# Replacements in a minibinder against acylphosphatase

The target is an acylphosphatase from Pseudomonadota.

Target sequence: MAAGAPCGYFHEMLLHLRIYGRVQGVGFRHYLTRAARQLGLYGWVRNRSDGSVEAVACGSEEAVQQLLAWSQRGPSAAFVERVESQPWEGETPKADFVQRSTI

Starting binder sequence: GKIGQVVVEAKDDPALFAAVIKIHLELVGDPKLFKEARLVIKNVRIKGEKYSLFSFTFYDPKTKLINLIQFLVRKNDDGKTYTIGIFHYERKPQ

All structures and effects on binding come from computed models of the complex, not from measurements.

## Valine 40 to alanine

Val40, on the binder's second strand, rests against the target's Arg82 and Glu84. What happens when it shrinks to alanine?

The design ranks far worse than the start, which remains the parent sequence, the one on which the next replacement is made. No reliable bound arrangement emerges, so lost packing is only a possible explanation.

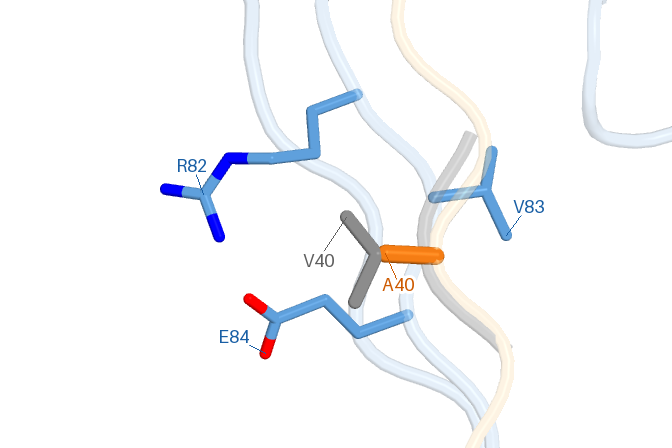
Valine 40 (gray, old) to alanine (orange, new), with target Arg82, Val83 and Glu84 in blue. In every panel, a dashed line is a polar contact in that particular model; the text follows the consensus of the predictions, so the two can differ.

## Lysine 42 to glutamate

Further along that strand, Lys42 lies against the target's Arg82. How does reversing its charge with glutamate affect the design?

It outperforms the parent sequence in silico, and Glu42 is carried forward. The new side chain still touches Arg82. Although no salt bridge appears, a negative charge probably suits this positive neighbor better than lysine does.

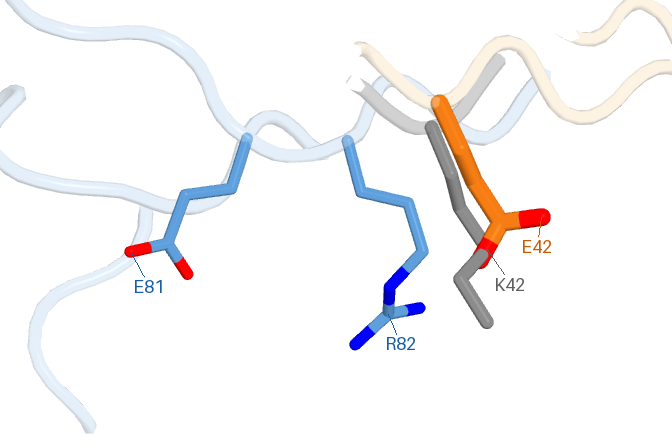
Lysine 42 to glutamate, with target Glu81 and Arg82.

## Lysine 35 to asparagine

Lys35, in the binder's second helix, leans on the target's Glu61 and forms a salt bridge with it. What does asparagine do here?

It makes a much poorer predicted binder, so Lys35 stays. Asn35 only grazes target Met13, Glu61 and Pro87, apparently lacking the reach and charge to engage the glutamate.

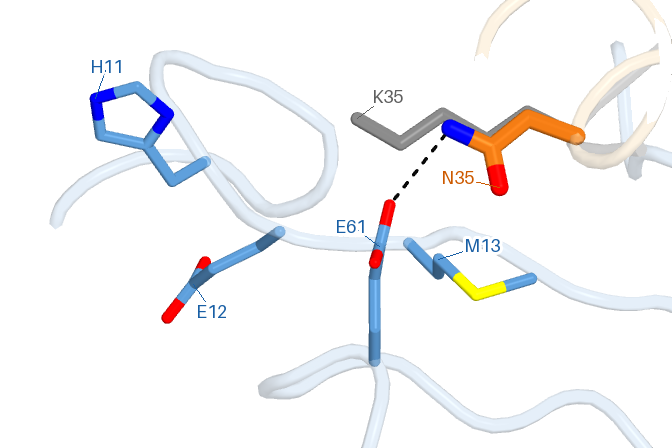
Lysine 35 to asparagine, with target Met13 and Glu61.

## Lysine 35 to serine

What if serine instead replaces Lys35, the partner of target Glu61?

This design ranks worse and is set aside. Ser35 contacts target Met13, but the salt bridge is gone, the likely cost of both neutral replacements. The Met13 contact may be why serine loses less than asparagine.

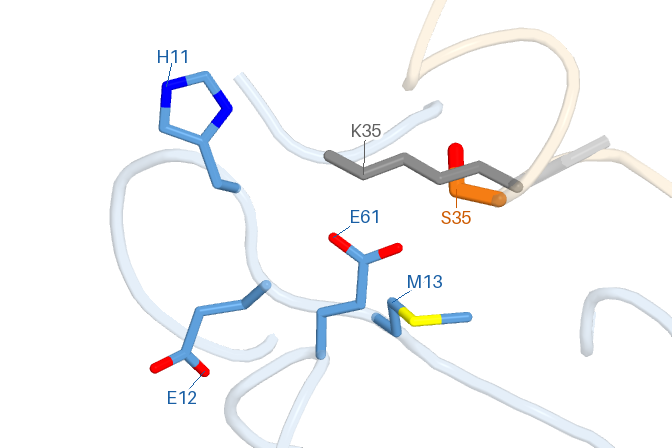
Lysine 35 to serine, with target Met13 and Glu61.

## Leucine 25 to lysine

Leu25, in the binder's first helix, has no consistent contact with the target. Does a lysine here make a difference?

The result is a better predicted binder and becomes the parent sequence. Lys25 forms a salt bridge with target Glu61, while binder Phe54 comes against target Gln72. The added charge pair probably accounts for the gain, showing how an idle position can be recruited to an interface.

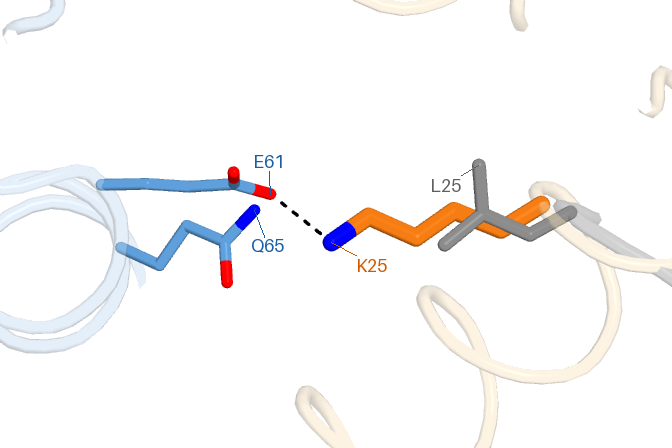
Leucine 25 to lysine, with target Glu61 and Gln65.

## Serine 52 to leucine

Ser52, on the binder's third strand, makes no lasting target contact. What follows from replacing it with leucine?

The design ranks better, and Leu52 is kept. It settles against target Gln72, plausibly covering surface that serine cannot reach. Elsewhere, binder Pro14 meets target Ala69 and binder Ile41 meets target Leu68, while binder Phe17 and Phe54 leave target Gln65 and Gln72, respectively. This rearrangement may also contribute.

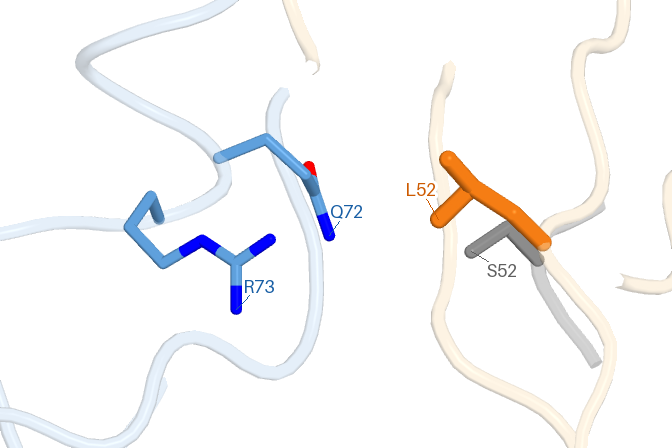
Serine 52 to leucine, with target Gln72 and Arg73.

## Valine 40 to tyrosine

The binder's Val40 touches target Arg82 and Glu84. How does the much larger tyrosine fare in its place?

It underperforms in silico by a wide margin, and valine stays. Tyr40 touches only Glu84. Binder Arg38 loses its salt bridge to that residue, and binder Asn43 loses its backbone hydrogen bond to target Glu81. Taken with the alanine result, this suggests a site fitted to valine's size and its strand-favoring branched shape.

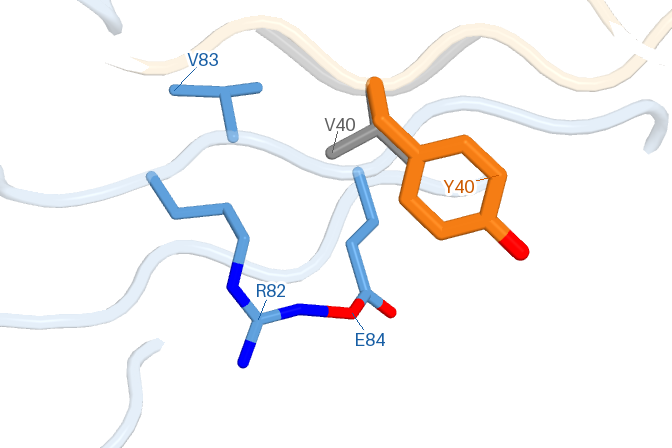
Valine 40 to tyrosine, with target Arg82, Val83 and Glu84.

## Arginine 38 to asparagine

Arg38, on the binder's second strand, forms a salt bridge with target Glu84 and lies along target Gln86. What is the effect of asparagine?

The design is expected to be a weaker binder, so Arg38 remains. Asn38 keeps the Gln86 contact but not the salt bridge, which points to the charge pair as the useful part.

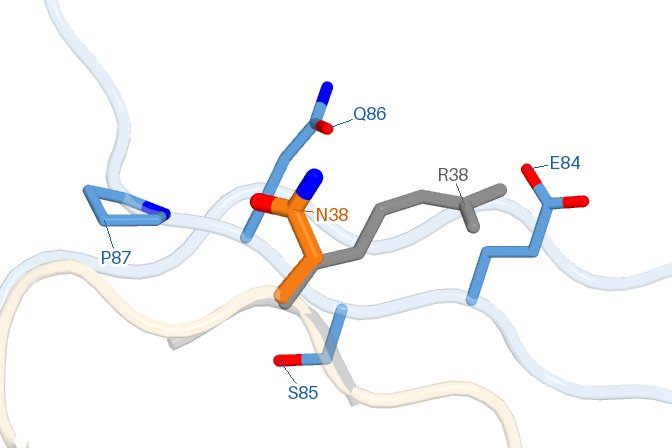
Arginine 38 to asparagine, with target Glu84 and Gln86.

## Isoleucine 21 to phenylalanine

Ile21, in the binder's first helix, sits against Gln65 in a target helix. How does phenylalanine compare?

It outperforms isoleucine in silico and joins the parent sequence. Phe21 touches both Gln65 and target Leu68, while binder Ile41 gives up its contact with Leu68. The broad ring probably covers this hydrophobic patch more fully.

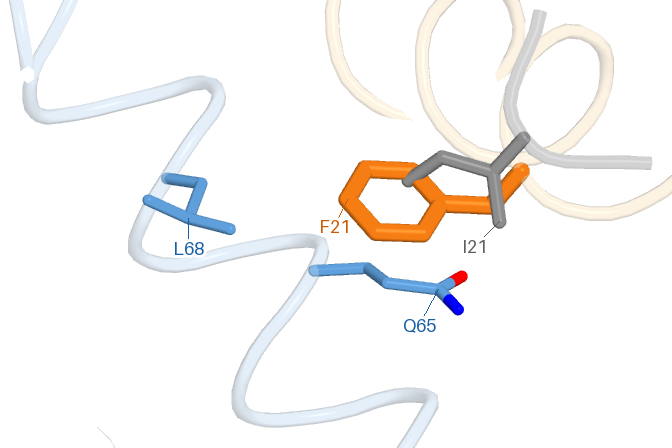
Isoleucine 21 to phenylalanine, with target Gln65 and Leu68.

## Leucine 39 to alanine

Leu39, on the binder's second strand, shares a backbone hydrogen bond with target Ser85. What comes of trimming it to alanine?

The design ranks about the same, and the parent sequence keeps leucine. Ala39 makes the same bond, which uses only main-chain atoms and so presumably needs little from the side chain.

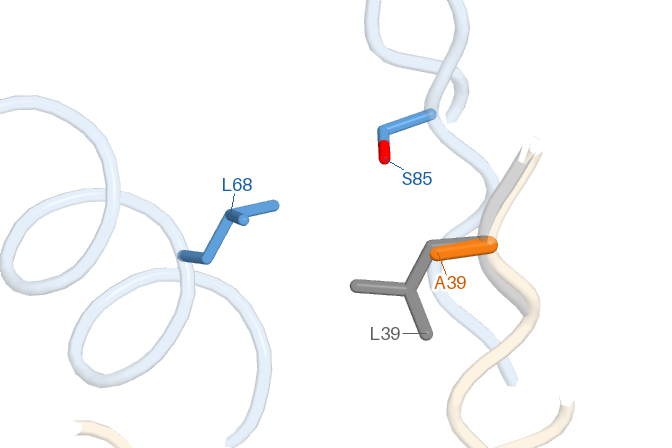
Leucine 39 to alanine, with target Leu68 and Ser85.

## Isoleucine 41 to valine

On the same binder strand, Ile41 touches target Gln72 and pairs its backbone with target Val83. Does the change to valine, one carbon smaller, matter?

The two perform alike in silico, so Ile41 stays. Val41 preserves both interactions, suggesting that the extra carbon adds little.

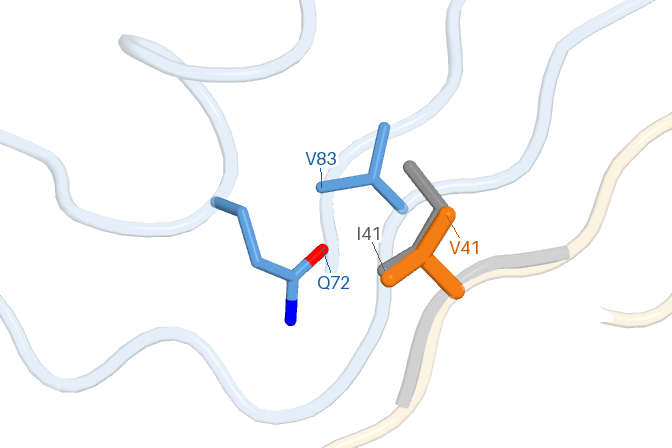
Isoleucine 41 to valine, with target Gln72 and Val83.

## Asparagine 43 to glutamine

Asn43, also on the binder's second strand, hydrogen-bonds to the backbone of target Val80. What does lengthening it to glutamine do?

It gives a comparable predicted binder and is not carried forward. Gln43 keeps that bond and adds a main-chain one with target Glu81. An extra hydrogen bond in a model evidently need not move the ranking.

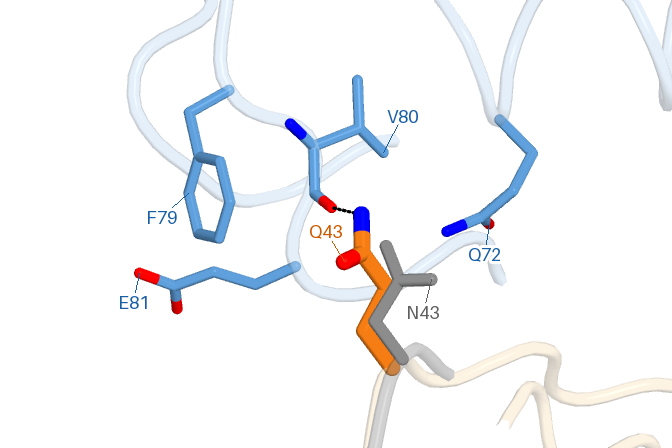
Asparagine 43 to glutamine, with target Val80 and Glu81.

## Phenylalanine 21 to glutamate

The binder's Phe21 covers target Gln65 and Leu68. How does the design respond to glutamate here?

It ranks far worse, and Phe21 is retained. Glu21 hydrogen-bonds to Gln65 but leaves Leu68, which binder Ile41 touches again. It also brings a negative charge near target Glu61, so repulsion may compound the lost packing.

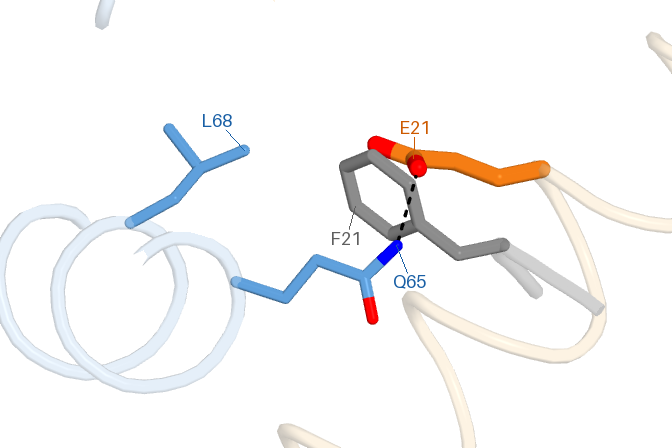
Phenylalanine 21 to glutamate, with target Gln65 and Leu68.

## Proline 14 to alanine

Pro14, in the binder's first helix, rests on target Ala69. What changes with alanine?

The ranking is essentially level, and proline stays. Ala14 merely brushes target Gln66 and Ala69, so close packing at this spot seems dispensable.

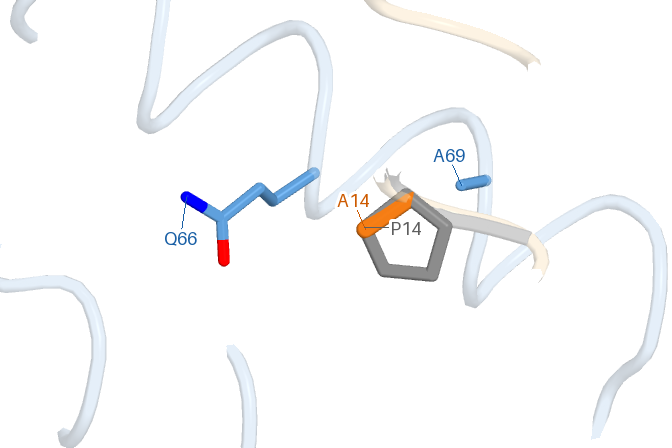
Proline 14 to alanine, with target Gln66 and Ala69.

## Leucine 39 to serine

The binder's Leu39 holds target Ser85 through the backbone. What if it becomes a small, polar serine?

The design matches the parent sequence in silico and is not adopted. Ser39 keeps the backbone bond and adds another hydrogen bond to Ser85. Binder Lys35 also bonds to the backbone of target Glu12, and binder Arg38 to target Gln86. These bonds may simply replace ones made with water.

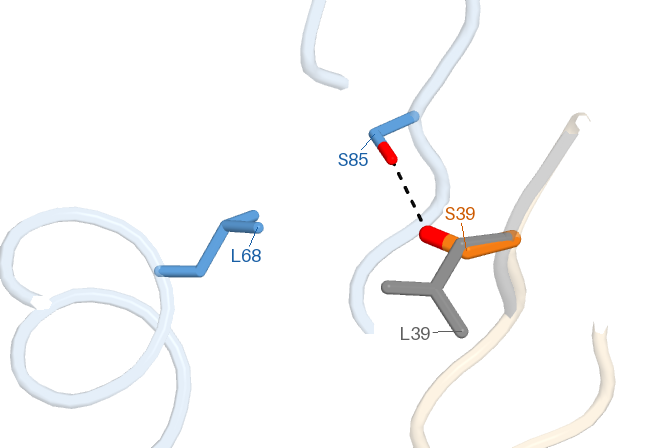
Leucine 39 to serine, with target Leu68 and Ser85.

## Phenylalanine 21 to serine

How does serine fare in place of the binder's Phe21, which lies against target Gln65 and Leu68?

A much weaker binder is expected, so the parent sequence is unchanged. Ser21 hydrogen-bonds to Gln65, and binder Ile41 regains Leu68. Since serine is uncharged, loss of the ring's packing appears enough to cause a large drop.

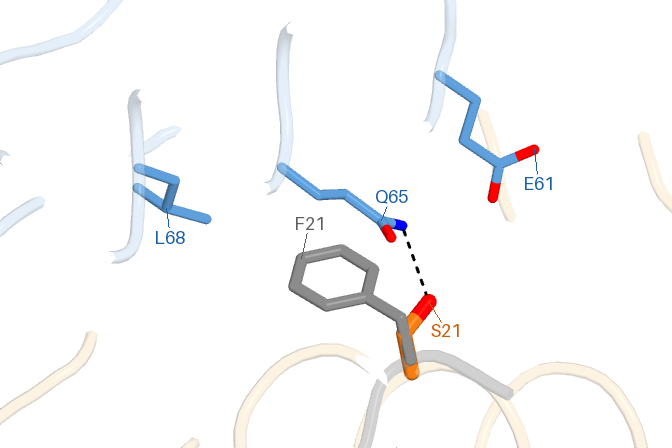
Phenylalanine 21 to serine, with target Glu61, Gln65 and Leu68.

## Isoleucine 41 to threonine

The binder's Ile41 meets target Gln72 with its side chain and target Val83 with its backbone. What happens with threonine, similarly branched but polar?

The design ranks about level, and isoleucine remains. Thr41 keeps the backbone pairing and hydrogen-bonds to Gln72, which may offset the packing it gives up.

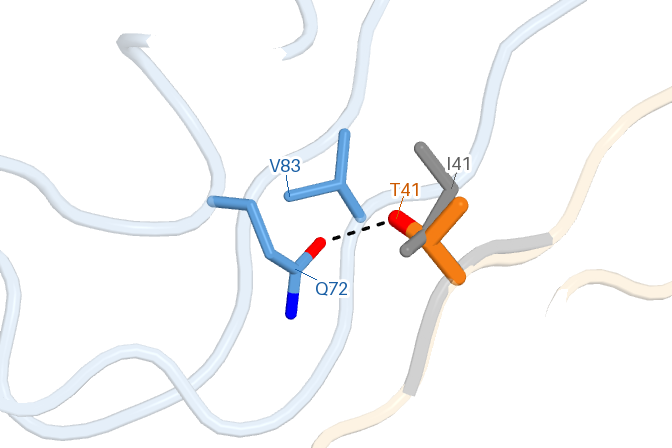
Isoleucine 41 to threonine, with target Gln72 and Val83.

## Phenylalanine 21 to glycine

What results when the binder's Phe21, in contact with target Gln65 and Leu68, becomes glycine?

The design underperforms heavily in silico and is dropped. Gly21 hardly reaches Gln65. Glycine may also loosen the helix, but the loss it shares with glutamate and serine is hydrophobic bulk, the likeliest cause.

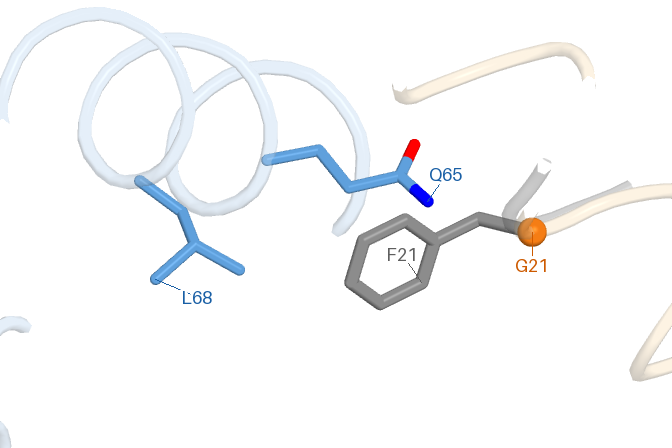
Phenylalanine 21 to glycine, with target Gln65 and Leu68.

## The final design and what the target favors

The best design combines isoleucine 21 to phenylalanine, leucine 25 to lysine, lysine 42 to glutamate and serine 52 to leucine. It ranks far better than the start, and its interface is predicted with confidence.

Final binder sequence: GKIGQVVVEAKDDPALFAAVFKIHKELVGDPKLFKEARLVIENVRIKGEKYLLFSFTFYDPKTKLINLIQFLVRKNDDGKTYTIGIFHYERKPQ

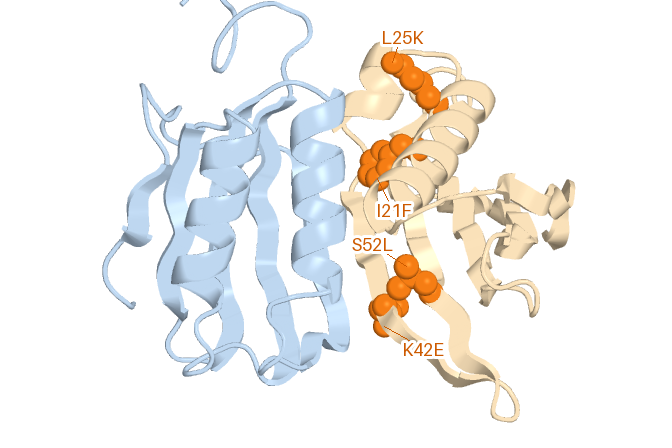
The final complex, with the target pale blue, the binder pale orange and side chains that differ from the start as orange spheres.

The predictions favor a binder that covers the target's helix while pairing with its strand. Against the helix, they favor a large hydrophobic residue at binder position 21, with phenylalanine on target Gln65 and Leu68 the best tried, and leucine at 52 against target Gln72. Binder Phe17 adds packing and Asp13 forms a salt bridge with target Arg73, though neither is varied here.

Along the strand, binder positions 39 and 41 make backbone hydrogen bonds to target Ser85 and Val83. They tolerate the replacements tried, as do positions 14 and 43, whereas position 40 favors valine over both a smaller and a much larger residue.

The models also favor complementary charges: binder Lys25 by target Glu61, binder Arg38 by target Glu84, and binder Glu42 by target Arg82. Lysine is preferred at binder position 35 too, although that comparison predates Lys25, and in the final design Lys35 bonds to the backbone of target Phe10. The predictions argue against short neutral residues at binder positions 35 and 38, alanine or tyrosine at 40, and small or acidic residues at 21.